# Mutations in a minibinder against arsenate reductase ArsC

The target was arsenate reductase ArsC from Desulfocapsaceae.

Target sequence: MLDVLIVSDYNFGKNMIAKAYLKALGSDYFTVECAGFEPGPLNPLVTIIMKLDGFDLSNCDSPCSVFDLFEKGKRYDIVITICSKRLDEKCPDFPGQLLRLHWGHSDPDKIVESRIDRIQQTRIMRDGIKTEVINFIKAYREGEFSELR

Starting binder sequence: SDPDSPYRLSARERDGRIRVRVTPDGNTIFILVRRRLPRRFDPLAYFSNGSGGTARLRPRRPGLYEVVAVVITRDGEIHRLRETVRARRR

The two are predicted to dock like this:
Amino acid sequence: MLDVLIVSDYNFGKNMIAKAYLKALGSDYFTVECAGFEPGPLNPLVTIIMKLDGFDLSNCDSPCSVFDLFEKGKRYDIVITICSKRLDEKCPDFPGQLLRLHWGHSDPDKIVESRIDRIQQTRIMRDGIKTEVINFIKAYREGEFSELR
Amino acid sequence: SDPDSPYRLSARERDGRIRVRVTPDGNTIFILVRRRLPRRFDPLAYFSNGSGGTARLRPRRPGLYEVVAVVITRDGEIHRLRETVRARRR
Repeated sequence: MLDVLIVSDYNFGKNMIAKAYLKALGSDYFTVECAGFEPGPLNPLVTIIMKLDGFDLSNCDSPCSVFDLFEKGKRYDIVITICSKRLDEKCPDFPGQLLRLHWGHSDPDKIVESRIDRIQQTRIMRDGIKTEVINFIKAYREGEFSELR
Repeated sequence: SDPDSPYRLSARERDGRIRVRVTPDGNTIFILVRRRLPRRFDPLAYFSNGSGGTARLRPRRPGLYEVVAVVITRDGEIHRLRETVRARRR
């Protein structure tokens, strides 16, 4: 089992989306934890669109700070950031880290003028993260990450 | 790279940065950039971009870098592309 940390800002919920799919689809290979850079409210649209795909995230507002995990000496084999490049540069390198990925995704809250458009942009963000996770698992299974053995 | 592949990888160093581009877009692309050492690779960065097959990074050391792009199509096919680029910073 490989230990995966997924890091993003709390208020967009990208880390929880990625965790949900990676845990559901990759549980034979990965143990998955979430962290955030800065505290913030969970985007309620994330809870809504994830429930439509069968995931109940209604009680998932407790991820630790990535900096607290680092100060505690936590170890992770794989660290994935879903954030701006600037925030990615602030994420520490954890003990035992074998693979580091930066997944850049658009922030849907910056684009929309209406609630319907915001829901659609959140769904697009979710679909992109879901696809990324599926393909990450596939690449892992096919041996494309040689650092992971 | 494979001349029959529909995908192309370019990797260039300019002003202390390695810029990577994979074309065409529309697929999941993992870009793996590592510094080449005599017995191993020194991991530098791994990227996935959901929108365009590009990566840009600042290598911390001069030397020879291997850039691997893993392209995963909607049909689930995997295409692997490889390039070498030299970073010429102090």

All structures and outcomes described here were computed, and none rests on a measured affinity.

## Design 1: R80E

Arg80, in binder strand 7, formed a salt bridge with Glu144 in a target loop. R80E was predicted to destabilize the complex severely, and no reliable binding mode emerged. Reversing the charge presumably turned attraction to Glu144 into repulsion. The starting sequence remained the working design.

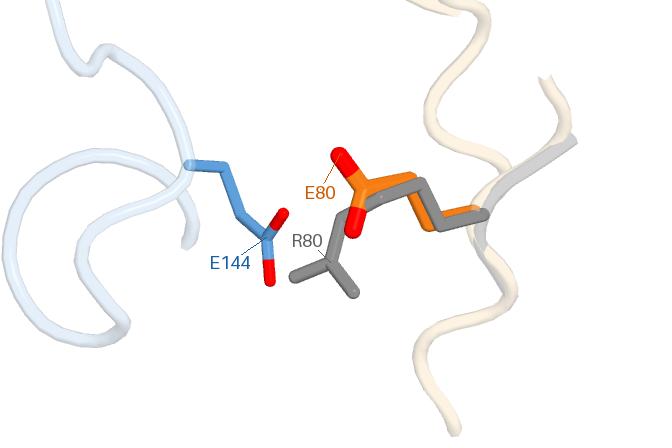
R80E overlaid on the earlier pose near target Glu144, with the old side chain gray, the new one orange and target residues blue. The close-ups each come from a single predicted structure, whose polar contacts are dashed; only those that persist from model to model count as bonds in the text.

## Design 2: G50S

Gly50, in a binder loop, grazed target Glu132. With G50S, the binder was predicted to bind better than the working design. Ser50 made no consistent target contact, so the contacts at this position did not explain the gain; serine may have restrained a flexible loop. This variant became the working design.

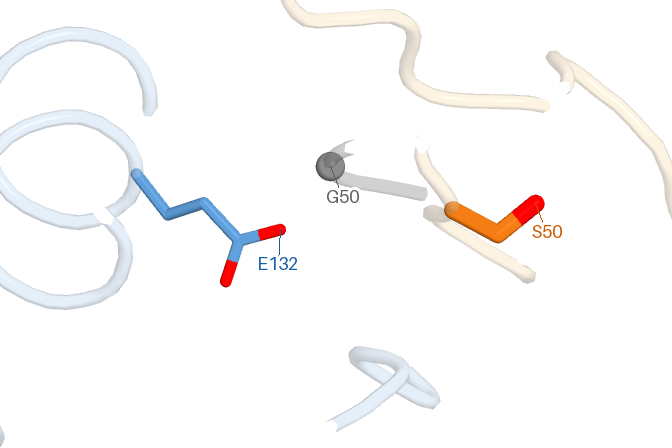
G50S beside target Glu132.

## Design 3: A45R

Ala45, in binder strand 4, had no consistent contact with the target. The A45R variant's predicted affinity fell below that of the working design. Arg45 only brushed target Leu98, while binder Phe30 lost contact with target Leu101 and binder Arg34 lost its hydrogen bond to target Ser146. The long, charged side chain apparently found no partner in this pose, and the mutation was set aside.

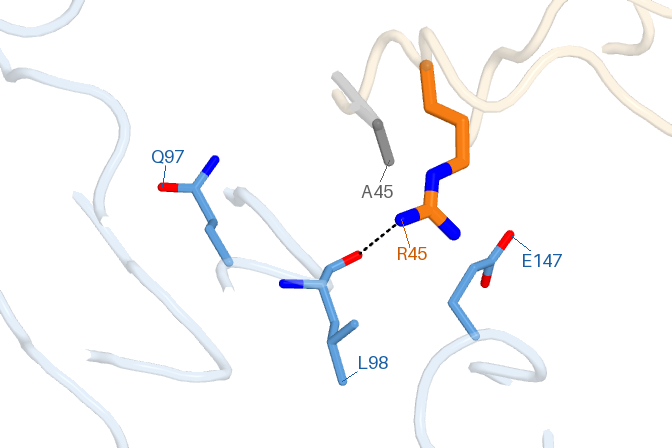
A45R with target Gln97, Leu98 and Glu147.

## Design 4: S48Q+I72F

Binder Ser48, in strand 4, lightly touched target His102, and binder Ile72, in strand 6, rested against Asn135 on a target helix. Together, the mutations greatly destabilized the modelled complex, leaving its arrangement uncertain. Both enlarged a side chain and could have crowded the interface, but their effects could not be separated.

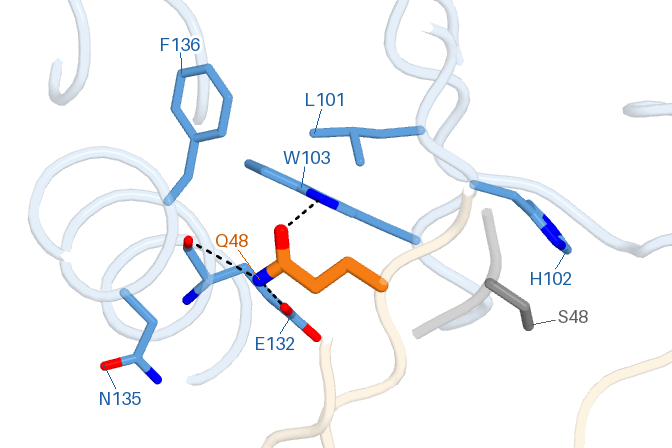
S48Q near target His102, Trp103 and Glu132.

## Design 5: L32I+I78V

Leu32, in binder strand 3, lay against target Phe145, while Ile78, in binder strand 7, contacted target Lys138, Glu142 and Glu144. L32I+I78V gave a much poorer predicted binder than the working design, with no dependable placement on the target. Both mutations preserved hydrophobicity, so altered branching at position 32, shorter reach at position 78, or both may have spoiled the fit.

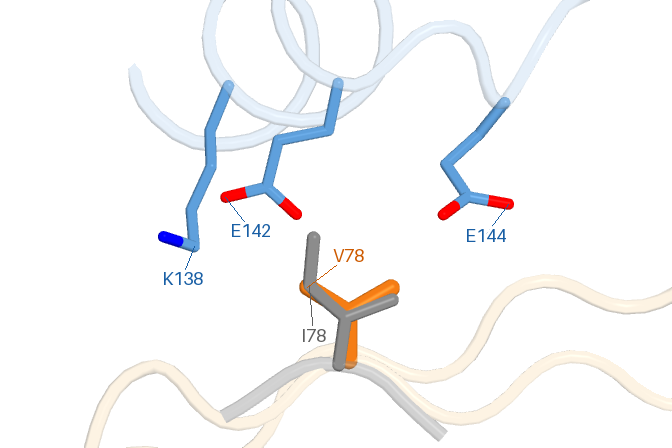
I78V with target Lys138, Glu142 and Glu144.

## Design 6: N49H

The backbone of Asn49, in binder strand 4, was hydrogen-bonded to that of His102 in a target strand. The N49H variant's computed affinity sank far below that of the working design. His49 nevertheless kept the backbone bond and added contacts with target Trp103 and Glu132. These contacts did not account for the decline, and showed that touching more of the target need not improve a prediction.

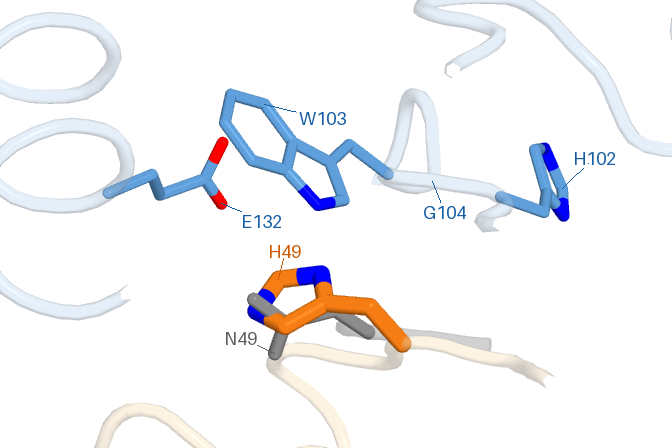
N49H among target His102, Trp103, Gly104 and Glu132.

## Design 7: L32W+N49Y

Binder Leu32 met target Phe145, and binder Asn49 paired with the backbone of target His102. Replacing both with aromatic residues was predicted to destabilize the complex sharply, and the binder could not be positioned with confidence. The large rings may have been hard to accommodate, although neither mutation was examined alone.

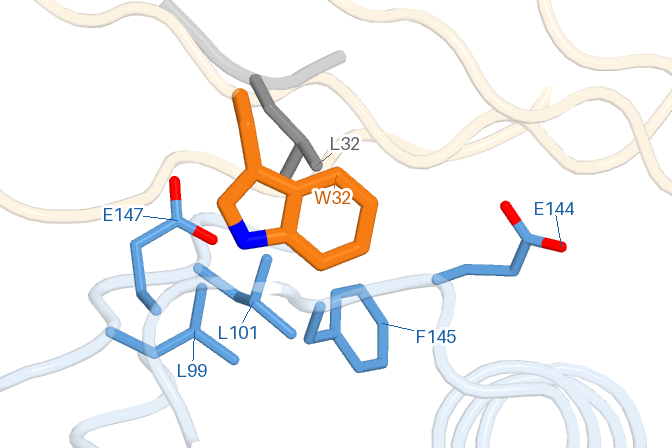
L32W overlaid on the earlier pose near target Leu99, Leu101 and Phe145.

## Design 8: L44V+F47L

In binder strand 4, Leu44 made no consistent target contact, and Phe47 skimmed target Arg100, Leu101 and His102. L44V+F47L was expected to bind far more weakly than the working design and yielded no trustworthy model of the complex. The sparse original contacts offered little explanation. Either mutation might have disturbed the strand itself.

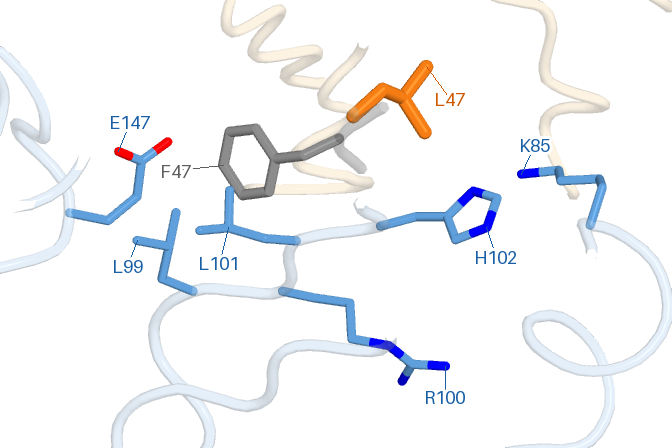
F47L beside target Arg100, Leu101 and His102.

## Design 9: F30V

Phe30, in binder strand 3, nestled among Leu101 and Trp103 of the target strand, Asn135, Phe136 and Ala139 of the helix, and loop residue Phe145. Predicted affinity for the F30V variant dropped below that of the working design. The binder adopted a different pose, in which Val30 had no consistent target contact. Valine was probably too small to fill this largely hydrophobic pocket.

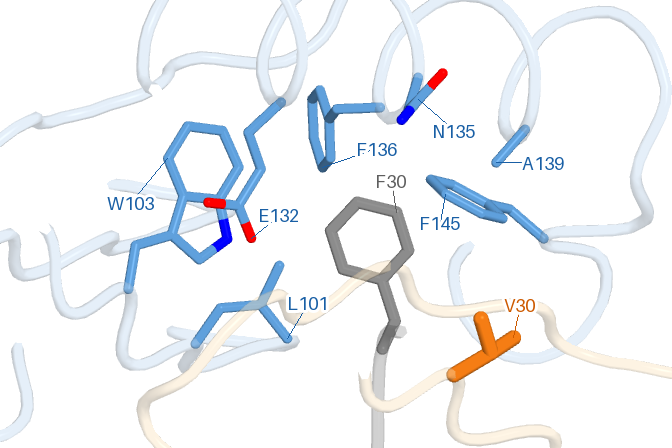
F30V with target Leu101, Trp103, Phe136 and Phe145.

## Design 10: N49D+I72V

Binder Asn49 shared a backbone hydrogen bond with target His102, and binder Ile72 leaned on target Asn135. The double mutation destabilized the predicted complex. Val72 still contacted Asn135, but Asp49 lost the backbone bond and only grazed target His102 and Gly104. Binder Phe30 also slipped away from target Leu101. Looser strand pairing was a plausible cause, though a contribution from I72V could not be excluded.

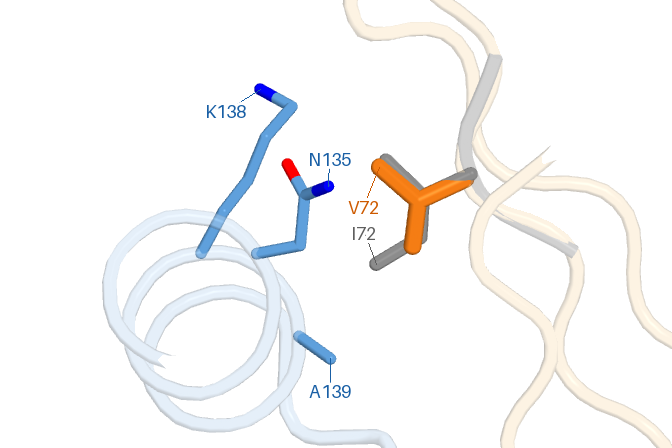
I72V with target Asn135, Lys138 and Ala139.

## Design 11: F30L

Binder Phe30 occupied the pocket between the target's strand and helix, reaching from Leu101 and Trp103 to Phe136 and Phe145. F30L made the binder a far poorer predicted partner than the working design, with no well-defined binding mode. Taken with F30V, this suggested that the pocket favored a broad aromatic ring over a smaller aliphatic group. Size alone did not explain why leucine fared worse than valine.

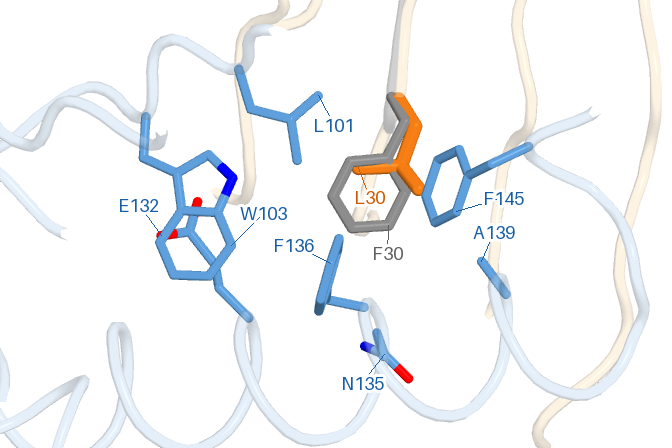
F30L overlaid on the earlier pose among target Leu101, Trp103, Phe136 and Phe145.

## Design 12: Y46D+I72L

Tyr46, in binder strand 4, made marginal contact with target Arg100, while binder Ile72 sat against target Asn135. The variant's modelled affinity fell well below that of the working design, and no credible complex was obtained. Aspartate is poorly suited to strands, and leucine changed the shape presented to the target helix. Either could have contributed.

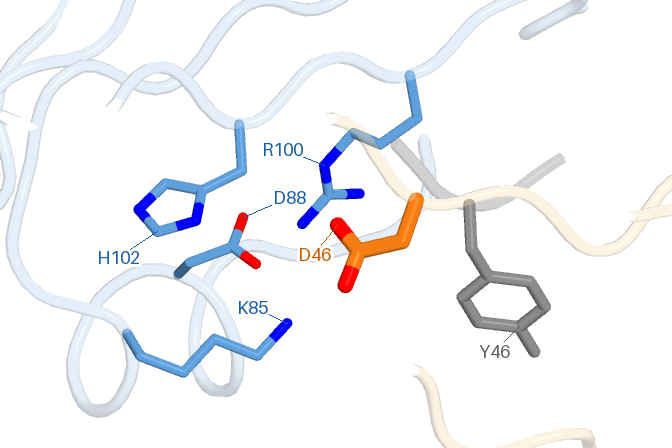
Y46D overlaid on the earlier pose near target Lys85, Asp88, Arg100 and His102.

## Design 13: G76D+R80K

In binder strand 7, Gly76 brushed target Lys138, and Arg80 lay along target Glu144, forming a salt bridge with it. G76D+R80K strongly destabilized the computed complex, whose geometry became uncertain. Retaining a positive charge at position 80 was therefore not enough in this pair. Lysine may have lacked arginine's reach, or the backbone may have needed glycine's flexibility at position 76.

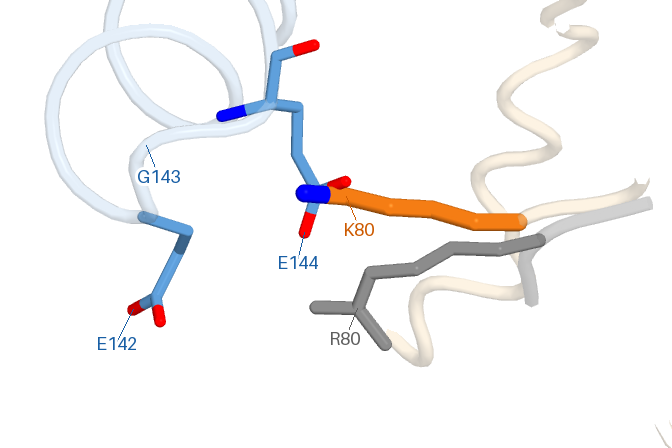
R80K overlaid on the earlier pose near target Glu142, Gly143 and Glu144.

## Design 14: Y46F

Binder Tyr46 only just reached target Arg100. Y46F, which removed the hydroxyl and kept the ring, was predicted to give a much weaker binder than the working design. Phe46 touched Arg100 just as lightly, but binder Phe30 lost target Leu101, and binder Arg34 lost its hydrogen bond to target Ser146. This hinted at a small shift in pose, although the contacts did not explain so large a penalty.

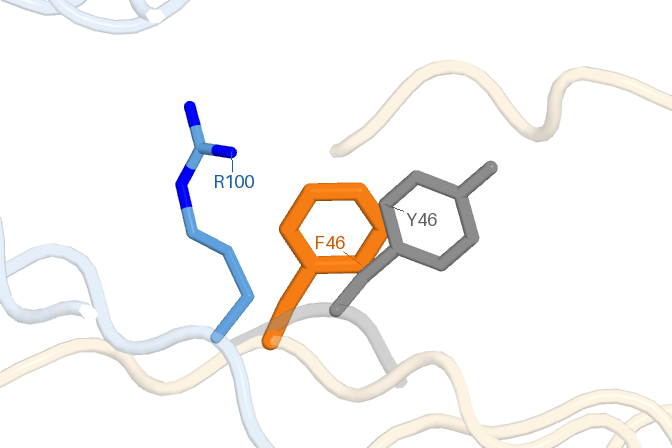
Y46F beside target Arg100.

## Design 15: R56H

Arg56, in binder strand 5, made a backbone-mediated hydrogen bond with Lys85 on a target helix. The R56H variant's expected affinity lay far below that of the working design. His56 rested against Lys85 without that bond, and the hydrogen bond from binder Arg34 to target Ser146 also disappeared. The shorter, mostly neutral histidine may have held this edge of the interface less securely.

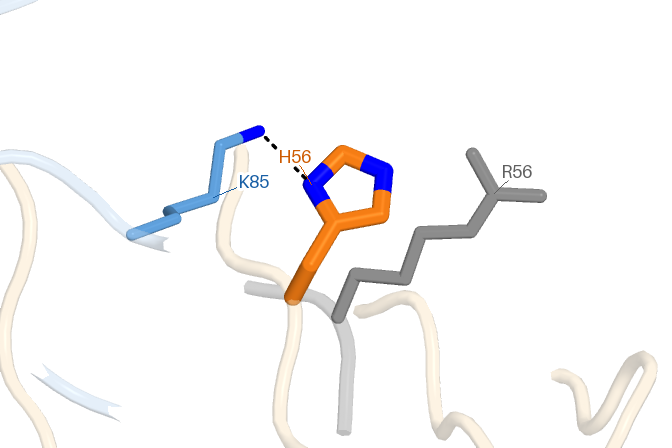
R56H beside target Lys85.

## Design 16: A45Q+I72S

Binder Ala45 lacked a consistent target contact, whereas binder Ile72 abutted target Asn135. The combination was predicted to destabilize the complex greatly, and the binder found no convincing position. Serine would have removed nonpolar surface facing the target helix, but its effect could not be distinguished from that of Gln45.

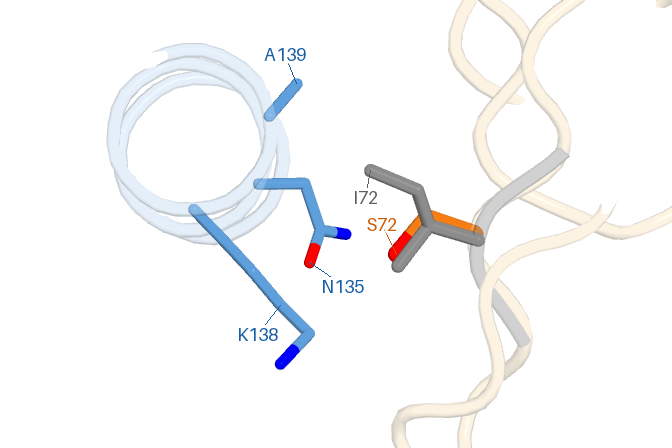
I72S overlaid on the earlier pose near target Asn135, Lys138 and Ala139.

## Design 17: T28I+G76H

Thr28, in binder strand 3, contacted and hydrogen-bonded to target Asn135, while binder Gly76 lightly touched target Lys138. T28I+G76H was modelled as a far poorer binder than the working design, with an unresolved binding mode. Isoleucine lacked threonine's hydrogen-bonding hydroxyl, and histidine added bulk where there had been no side chain. One or both may have been responsible.

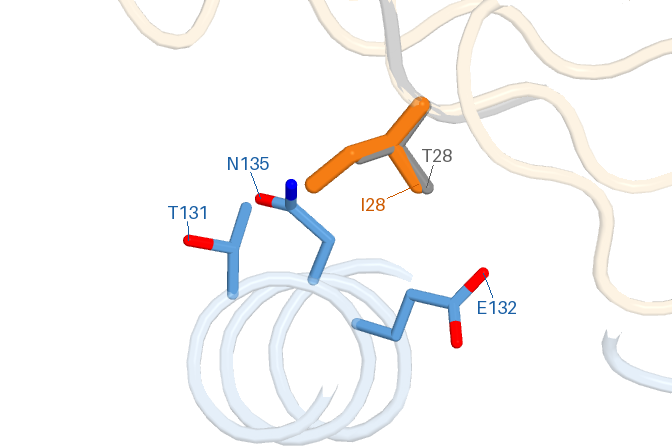
T28I overlaid on the earlier pose near target Thr131, Glu132 and Asn135.

## Design 18: A45R+Y46A

In binder strand 4, Ala45 had no consistent target contact, and Tyr46 grazed target Arg100. The A45R+Y46A variant's predicted affinity rose far above that of the working design, which it replaced.

Arg45 formed a salt bridge with target Asp88. It also lay against target Arg100 and hydrogen-bonded to its backbone, despite the proximity of like charges. Ala46 made backbone hydrogen bonds with target Arg100 and His102 and contacted Leu101. Nearby, binder Pro43 gained contact with target Gln97, and binder Leu44 paired with the backbone of target Leu98 and touched Leu99. Binder Ile78 lost contact with target Glu144.

Replacing the ring with a small, uncharged side chain plausibly let strand 4 settle along the target strand in a new register. Because A45R alone had been unfavorable, the gain depended on Y46A, but whether Y46A would have sufficed by itself was not tested.

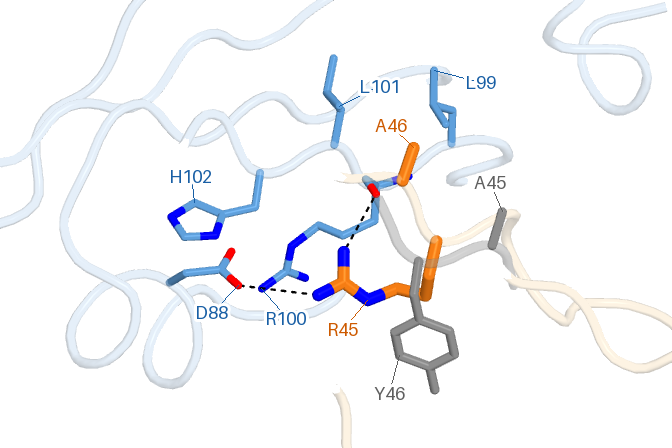
A45R+Y46A with the previous binder overlaid on the new pose, beside target Asp88, Arg100, Leu101 and His102.

## Final design

The best design overall carried A45R+Y46A+G50S. It had a confidently modelled interface and was predicted to bind far better than the starting design.

Final binder sequence: SDPDSPYRLSARERDGRIRVRVTPDGNTIFILVRRRLPRRFDPLRAFSNSSGGTARLRPRRPGLYEVVAVVITRDGEIHRLRETVRARRR

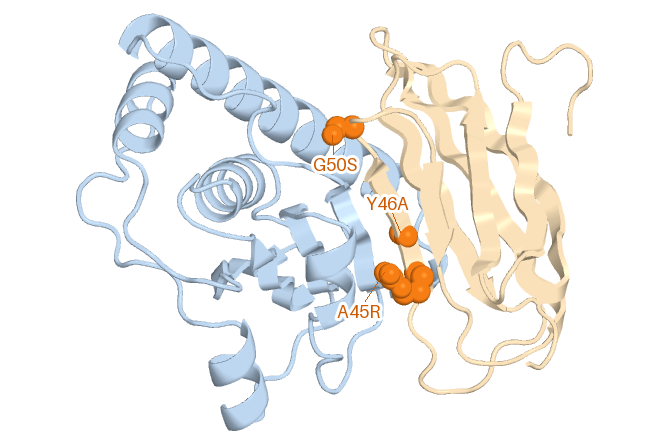
The final complex, with the target pale blue, the binder pale orange and side chains differing from the start shown as orange spheres.

## What the predictions favored

The predictions favored a binder strand paired closely with the target from Leu98 to Gly104, through the backbones of binder Leu44, Ala46 and Ser48. Alanine at position 46 suited this arrangement together with arginine at 45, which reached target Asp88. Serine was preferred to glycine in the loop at position 50.

Binder position 30 called for phenylalanine in the pocket lined by target Leu101, Phe136, Ala139 and Phe145. Around it, the best model retained hydrophobic Leu32 against target Phe145, Ile72 and Ile78 along the target helix, and the hydroxyl of Thr28 at target Asn135. These side chains were varied only in paired mutations, so their individual importance was less certain. The target's acidic rim favored positive partners, with binder Arg80, Arg34 and Arg60 meeting Glu144, Glu147 and Asp93, respectively, although only Arg80 was tested.

The changes to avoid, according to the predictions, were a smaller aliphatic residue at binder position 30, a negative charge at 80, histidine at 49 or 56, and arginine at 45 while tyrosine remained at 46.